# A nanobody against a Streptomyces acyl carrier protein

Target, the acyl carrier protein (possibly one domain of it): MSAMYDRLVDLLVDRFEVDRSEIGPDTRFEDLDMDSLFLVELLLVIQSEFKVDIAEDAATPGDTITAVAELIARESAPAATATTAERA

Starting nanobody: QVQLQESGGGLVQPGGSLRLSCAASGFNLIPLVESWVRQAPGEGREWVSSINVRKGKTWYADSVKGRFTIARDNVKNTLYLLMDSLKSDDTAVYYCAKRARDSSGRKLYYWGQGTQVTVSS

The predicted pose of the binder on its target:
């Protein structure tokens, strides 16, 4: 989880010119002036760069950076097949 | 209100080339990152390319690398996508998206109306 968090932060800083000093684990995307349209592009970039299949609407501006990092880590896990009972 | 105007789309044969343009009709904004995204008929959107305006660094999706070039004219504040070796799979509406900072330091994000690229089979 922390490794994926660090990768996501690096992507935000490098690819989207986010100031690293504004980012913490509880920071929400809306705290960074990121609306739902921006998140569409962000999630598309994540899919391409992290080689994961994430829906364009999998995150909202109210989500934290940590929550999205956990989503990426979950969708990147090898051999893991999501089951509703185990993930709830 | 800032608006983005894409242009340069059209009908082209496979192997052909096009240059897309995206101009902002905008006010005192400092550009940060600018991107191209496309959407084929009946499909989800696909990120194509980005440029970090300050650093000049560029990124490309694997599907277009080596064929497309993102570029920017900083004097005209215009983003370009130079597309070579076009394939039928490149048929899509192409949108530009721009993240910028206003004079107060607030970060803003804009998405264009799109321009149609059709690669005839």
């Amino acid at each position: 989880m922390s490794a994926m968090y660090d990768r996501l932060v690096d992507l935000l800083v490098d690819r989207f010119e986010v100031d690293r000093s504004e980012i913490g684990p509880d920071t929400r995307f809306e705290d960074l002036d990121m609306d739902s349209l921006f998140l569409v592009e962000l999630l598309l970039v994540i899919q391409s760069e992290f080689k994961v299949d994430i829906a364009e609407d999998a995150a909202t501006p109210g989500d934290t950076i940590t929550a999205v990092a956990e989503l990426i880590a979950r969708e990147s896990a090898p051999a893991a097949t999501a089951t509703t009972a185990e993930r709830a | 209100q800032v608006q983005l105007q894409e242009s340069g789309g059209g009908l082209v044969q496979p192997g052909g080339s096009l240059r897309l343009s995206c101009a902002a009709s905008g006010f005192n904004l400092i550009p940060l990152v600018e991107s191209w995204v496309r959407q084929a008929p009946g499909e989800g959107r696909e990120w194509v390319s980005s440029i970090n305006v300050r650093k000049g660094k560029t990124w490309y999706a694997d599907s277009v690398k080596g064929r497309f070039t993102i570029a920017r004219d900083n004097v005209k504040n215009t983003l370009y996508l130079l597309m070579d070796s076009l394939k039928s799979d490149d048929t899509a509406v192409y949108y530009c998206a721009k993240r910028a900072r206003d004079s107060s330091g607030r970060k803003l994000y804009y998405w264009g109306q799109g321009t149609q690229v059709t690669v005839s089979s």

The site is largely helical and acidic. Target D14, E17, E22, D33, E41 and E56 supply negative charge, while target F16, L37, F38, L44 and V45 offer nonpolar surface. The nanobody meets them with its three binding loops (CDR1 to CDR3) and part of its framework.

All structures and binding effects described here are computed, and none has been measured. Residues are numbered sequentially along each chain, not by an antibody scheme, and belong to the binder unless marked as the target's. Each trial alters the template, the best design so far, and is judged against it.

## Trial 1: L32P and S35N

Problem: In CDR1, L32 rests against target E17 and S35 hydrogen-bonds to target E41. True or false: L32P with S35N is predicted to cost binding.

Solution: True, and the predicted loss is large, so the template stays. No reliable bound arrangement emerges. Proline may distort the loop, or asparagine may fit poorly beside target E41.

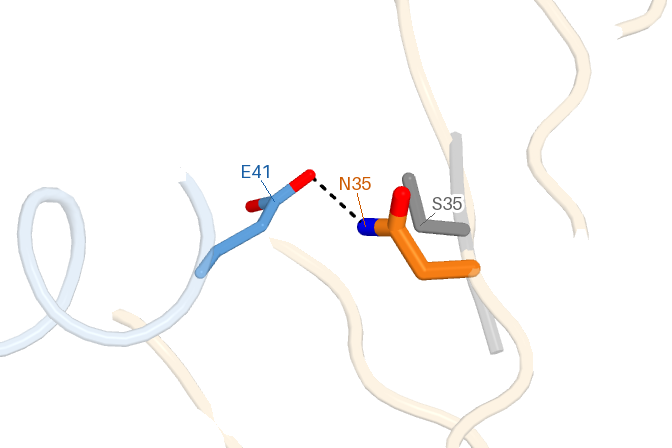
S35N beside target E41, with the old side chain gray, the new one orange and target residues blue. Only one of the repeated predictions is pictured each time, with dashes for its possible hydrogen bonds; some don't hold up in repeat predictions, and the text doesn't count them.

## Trial 2: R54Q

Problem: R54 in CDR2 forms a salt bridge with target E17. Can you assess whether R54Q makes a better or a worse predicted binder?

Solution: Neither; it stays comparable, and the template is kept. Glutamine only grazes target E17, which suggests that the salt bridge adds little in this setting.

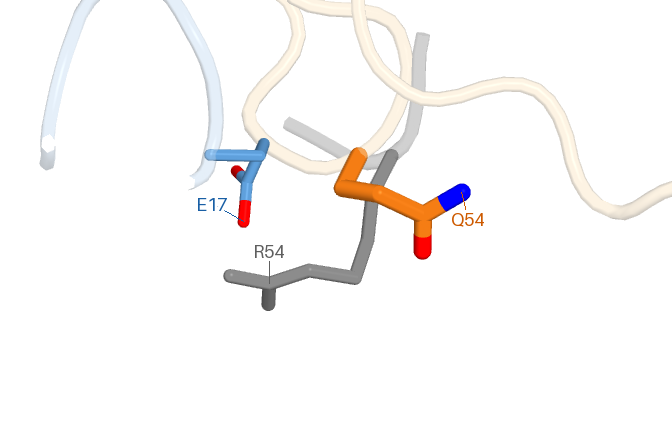
R54Q beside target E17.

## Trial 3: R54S and K107R

Problem: R54 pairs with target E17, and K107 in CDR3 with target E22. With R54S and K107R, would the modelled binder hold on more firmly?

Solution: No, it is predicted to hold about as firmly, and neither substitution is adopted. S54 hardly reaches target E17. R107 keeps the salt bridge and adds hydrogen bonds to target D33 and the backbone of target L32. A gain may offset a loss, or both effects may be small.

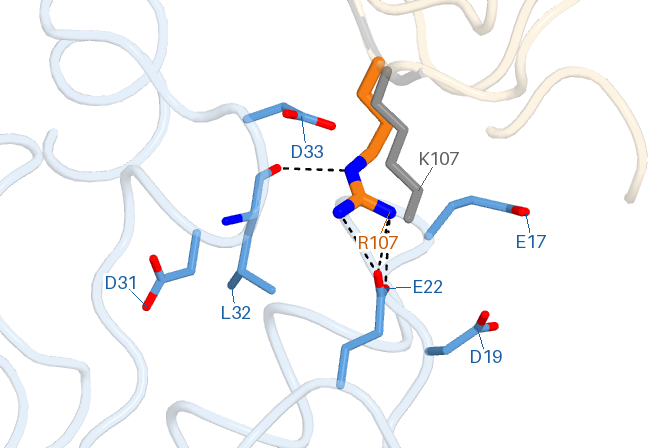
K107R among target E17, D19, E22, D31, L32 and D33.

## Trial 4: W59K and R99Y

Problem: W59 in CDR2 lies against target D14 and R15. R99 in CDR3 touches target F38 and hydrogen-bonds to the backbone of target F16. True or false: W59K with R99Y is expected to cost binding.

Solution: True, predicted binding falls, and the template stands. K59 gains a salt bridge to target E49 but puts a positive charge near target R15. Y99 touches target F16 and F38 without the backbone bond. Repulsion or the missing bond could be responsible.

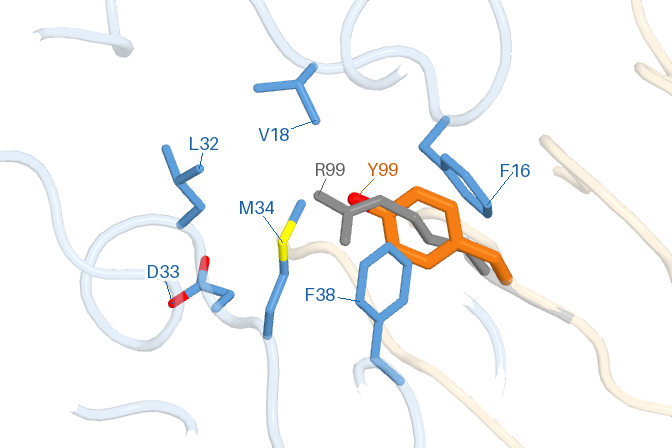
R99Y among target F16, V18, L32, D33, M34 and F38.

## Trial 5: V33Y and R54S

Problem: V33 in CDR1 sits against target R15, F16 and E17, and R54 pairs with target E17. Do V33Y and R54S make a better or a worse predicted binder?

Solution: A better one, which becomes the template. Y33 lies against target R15 and F16 and hydrogen-bonds to the former, while S54 hydrogen-bonds to target E17. N52 and K55 gain bonds to the target backbone, and R99 shifts its backbone bond to target L32. Tyrosine's broad ring and hydroxyl plausibly suit this mixed surface, although V33Y is not tested alone.

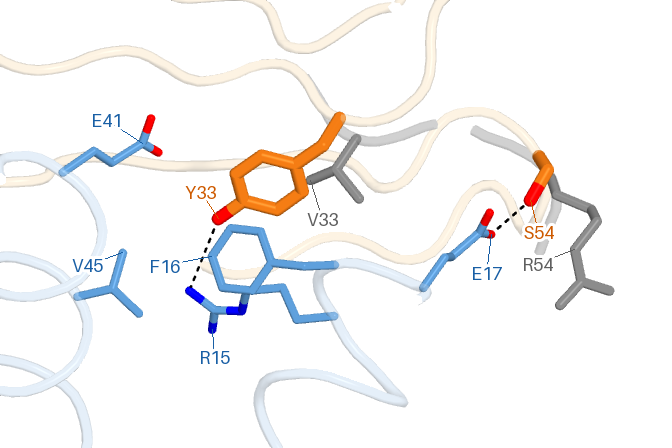
V33Y and R54S with target R15, F16, E17, E41 and V45.

## Trial 6: P31V and S103D

Problem: Neither P31 in CDR1 nor S103 in CDR3 touches the target consistently. Would P31V and S103D give a firmer predicted hold?

Solution: No, the predicted hold is much the same, and the template is unchanged. Neither new residue makes lasting contact, which probably explains the tolerance, though Y33 now reaches target E41.

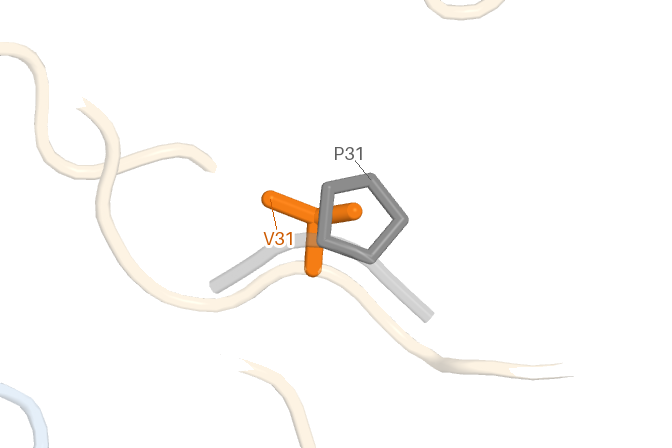
P31V, with no target residue close enough to draw.

## Trial 7: Y109L

Problem: Y109 in CDR3 rests on target L37 and F38 and hydrogen-bonds to target E41. True or false: Y109L lowers computed binding.

Solution: True, by a wide margin, so Y109 stays. Leucine touches only target L37, and N52 and R99 lose bonds to the target backbone. A nonpolar side chain alone seems insufficient where tyrosine offers both a ring for packing and a hydroxyl for the carboxylate.

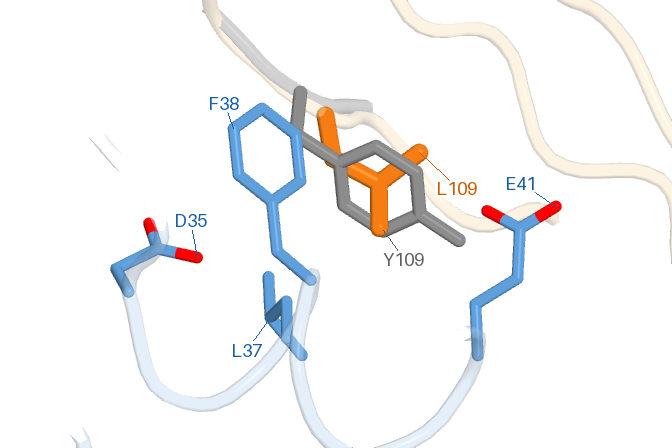
Y109L with target D35, L37, F38 and E41.

## Trial 8: N52D and S54F

Problem: In CDR2, N52 and S54 both hydrogen-bond to target E17, and N52 also bonds to the backbone of target R15. Would you expect a better or a worse binder from N52D with S54F?

Solution: A worse predicted binder, and the pair is dropped. D52 sets a negative charge beside target E17, F54 finds no stable contact, and K55 loses its bond to the backbone of target D14. Repulsion and lost hydrogen bonds are both likely contributors.

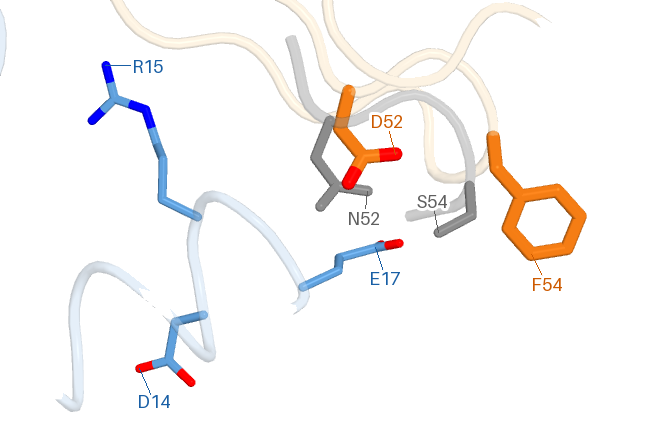
N52D and S54F near target D14, R15 and E17.

## Trial 9: I30S and K55G

Problem: I30 in CDR1 has no lasting target contact, while K55 in CDR2 holds target D14 by a salt bridge and a backbone hydrogen bond. Would I30S and K55G tighten the modelled grip?

Solution: No, the modelled grip loosens, and the template is retained. Neither new residue engages the target, and N52 lets go of target E17. Losing the lysine is the more obvious explanation, but I30S could also affect loop shape.

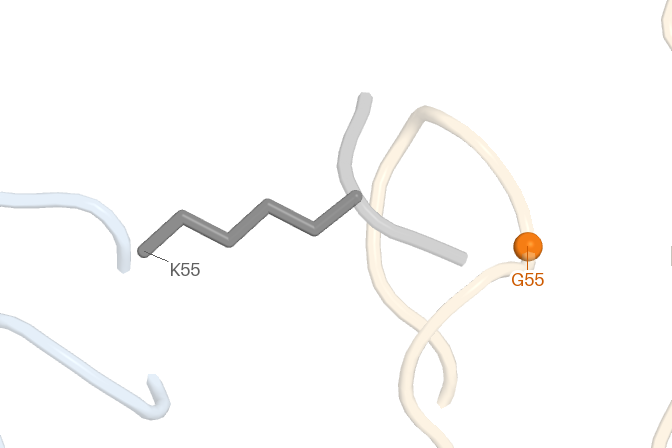
K55G, with the old binder laid onto the new pose and no target residue close enough to draw.

## Trial 10: K107R

Problem: In the current template, K107 only brushes target D33. True or false: K107R is predicted to cost binding.

Solution: False; predicted binding improves, and R107 joins the template. It forms salt bridges with target E22 and D33, lies against target L32 and D33, and bonds to the latter through its own backbone. Elsewhere, binder L32 meets target E17 and Y33 engages target E41. Arginine's broad charged group probably spans the acidic residues better than lysine's amine. Trial 3 shows no net gain with this substitution, so context appears to matter.

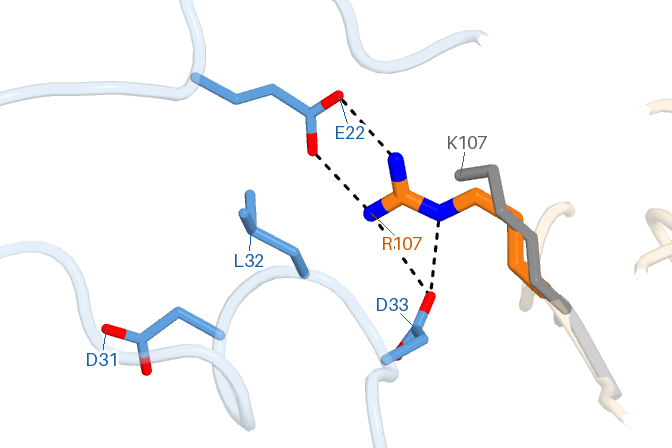
K107R with target E22, D31, L32 and D33.

## Trial 11: R107H

Problem: R107 bridges target E22 and D33 and touches target L32. Can you judge whether R107H makes a better or a worse predicted binder?

Solution: A worse one, so arginine remains. Histidine hydrogen-bonds to target D33, but the salt bridges disappear and Y33 leaves target E41. Shorter and mostly uncharged, histidine seems ill-suited to this acidic patch.

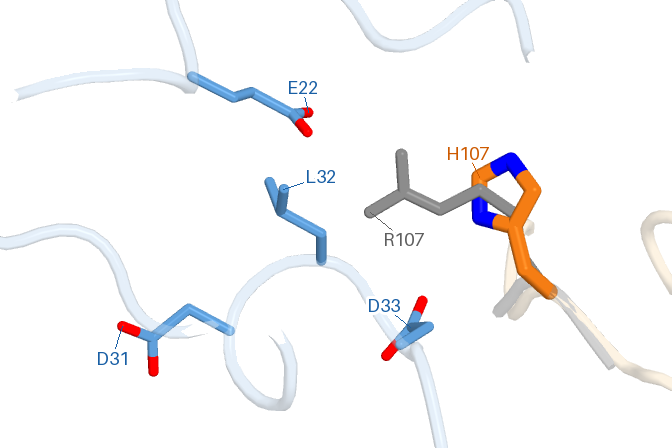
R107H with target E22, D31, L32 and D33.

## Trial 12: S35T

Problem: S35 in CDR1 hydrogen-bonds to target E41. With S35T, would the binder be expected to hold on more firmly?

Solution: No, it is predicted to hold less firmly, and serine stays. Threonine keeps the bond and presses against target E41, while framework V37 loses contact with that glutamate. The extra methyl group may crowd a tight space.

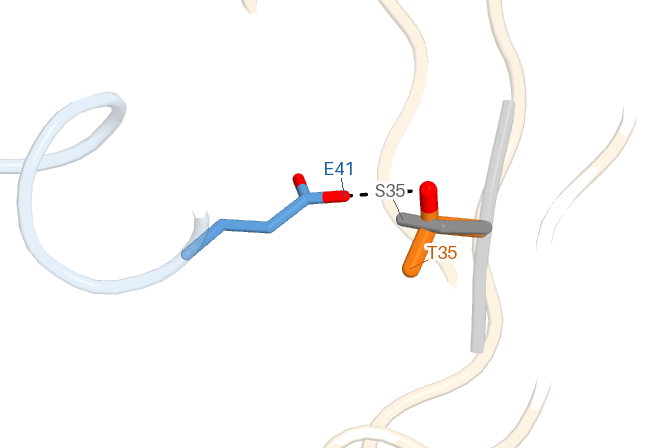
S35T beside target E41.

## Trial 13: L32A and R107S

Problem: Binder L32 rests on target E17, and R107 pairs with target E22 and D33. True or false: L32A with R107S reduces modelled binding.

Solution: True, and neither is carried forward. A32 scarcely reaches target E17, S107 keeps only its backbone's bond to target D33, and Y33 loses target E41. Both side chains may be too short, though their effects cannot be separated.

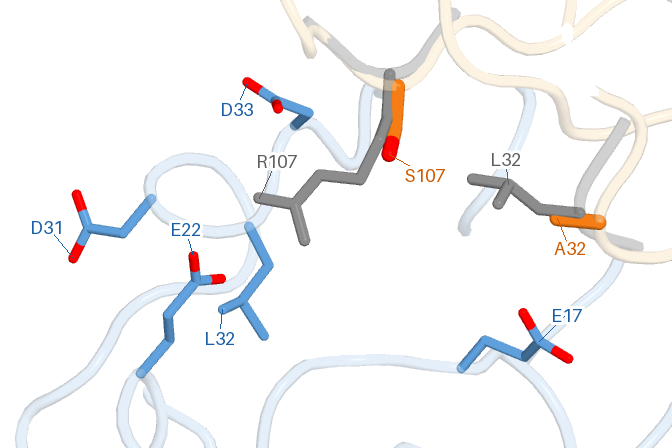
R107S and L32A with target E17, E22, D31, L32 and D33.

## Trial 14: L32I and S35D

Problem: Binder L32 touches target E17, and S35 bonds to target E41. Is the predicted binder better or worse with L32I and S35D?

Solution: Far worse, so the template stands. I32 still touches target E17, but D35 brings a like charge against target E41, which loses its contacts with Y33 and V37. Repulsion is the likeliest cause, although isoleucine may contribute.

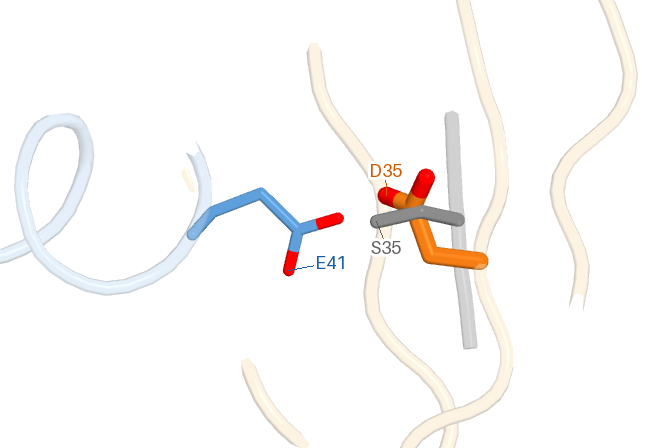
S35D beside target E41.

## Trial 15: Y33R and R107S

Problem: Y33 lies against target R15, F16 and E41, hydrogen-bonding to the last, while R107 bridges target E22 and D33. Would Y33R and R107S give a firmer computed hold?

Solution: No, the computed hold is far weaker, and both are discarded. R33 forms a salt bridge with target E41, but S107 only skims target D33, and N52 loses its bonds to the target backbone. The setback exceeds that of trial 13, which shares R107S, hinting that arginine is a poor stand-in for the aromatic ring.

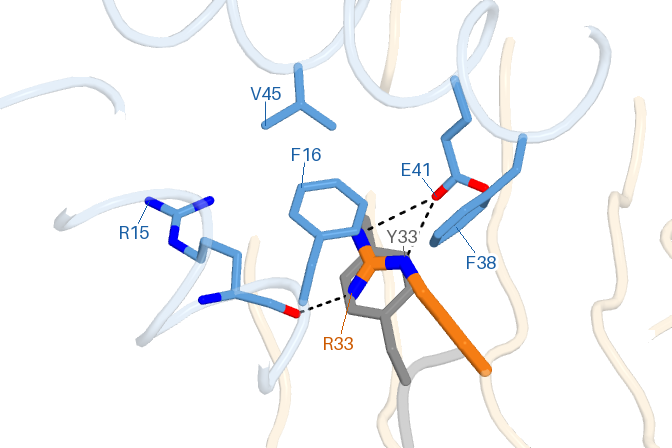
Y33R among target R15, F16, F38, E41 and V45.

## Trial 16: L32H

Problem: Binder L32 in CDR1 leans on target E17. True or false: L32H is expected to cost binding.

Solution: True, predicted binding drops sharply, and leucine is kept. Histidine gains a hydrogen bond to target E17, but Y33 and V37 stop packing against target E41, and N52 loses its bond to the backbone of target D14. The loop may sit differently, though the contacts do not fully explain so large a loss.

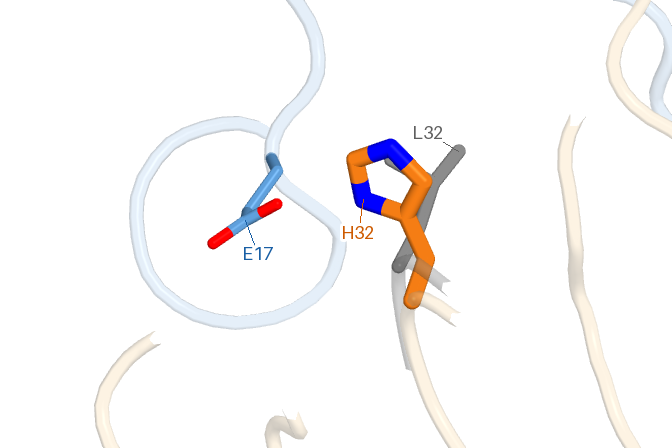
L32H beside target E17.

## Trial 17: S54R and A100V

Problem: S54 hydrogen-bonds to target E17, and A100 in CDR3 makes no consistent target contact. Do S54R and A100V make a better or a worse predicted binder?

Solution: A better one, and both enter the template. R54 lies against target E17 and restores the salt bridge, while V100 has no stable target contact. Since removing that bridge changes little in trial 2, it may matter more in this template, or valine may support CDR3 from within. Neither substitution can take sole credit.

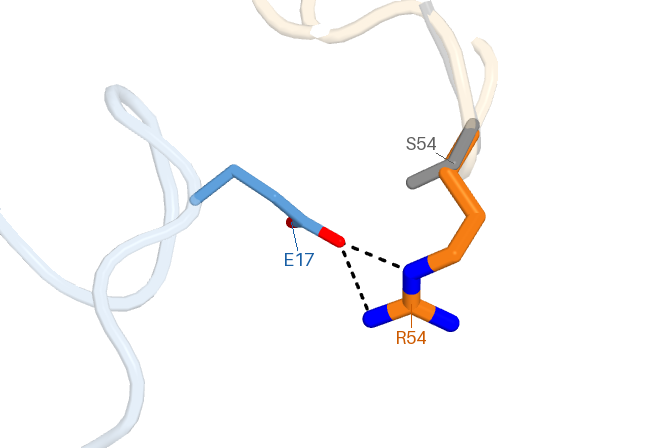
S54R beside target E17.

## The resulting design

The best design overall comes from trial 17: QVQLQESGGGLVQPGGSLRLSCAASGFNLIPLYESWVRQAPGEGREWVSSINVRKGKTWYADSVKGRFTIARDNVKNTLYLLMDSLKSDDTAVYYCAKRVRDSSGRRLYYWGQGTQVTVSS

It differs from the start by V33Y, A100V and K107R, with position 54 back to arginine. Its predicted binding is far better than the starting design's, and its interface is modelled with confidence.

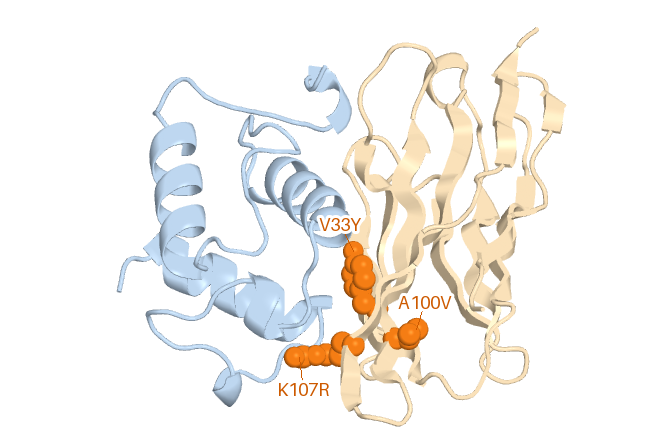
The final complex, with the target pale blue, the binder pale orange and side chains that differ from the start as orange spheres.

## What this target wants from a binder

The predictions favor positive side chains facing the acidic patches. The clearest case is arginine at 107, which outperforms lysine and histidine at target E22 and D33. In CDR2, K55 and K57 pair with target D14, while N52 and the more replaceable R54 meet target E17.

Around target E41, they favor hydroxyl groups: a small serine at 35, and tyrosines at 33 and 109 whose rings also cover target F16, L37 and F38. Leucine is preferred at binder position 32. W59 and R99 add packing, as does the untested framework residue W47.

The predictions argue against acidic residues at 35 or 52, extra bulk at 35, histidine at 32, loss of either tyrosine ring, and short neutral residues at 55 or 107, although several of these warnings rest on paired substitutions. A new hydrogen bond or salt bridge does not ensure better predicted binding when other contacts are lost along the way.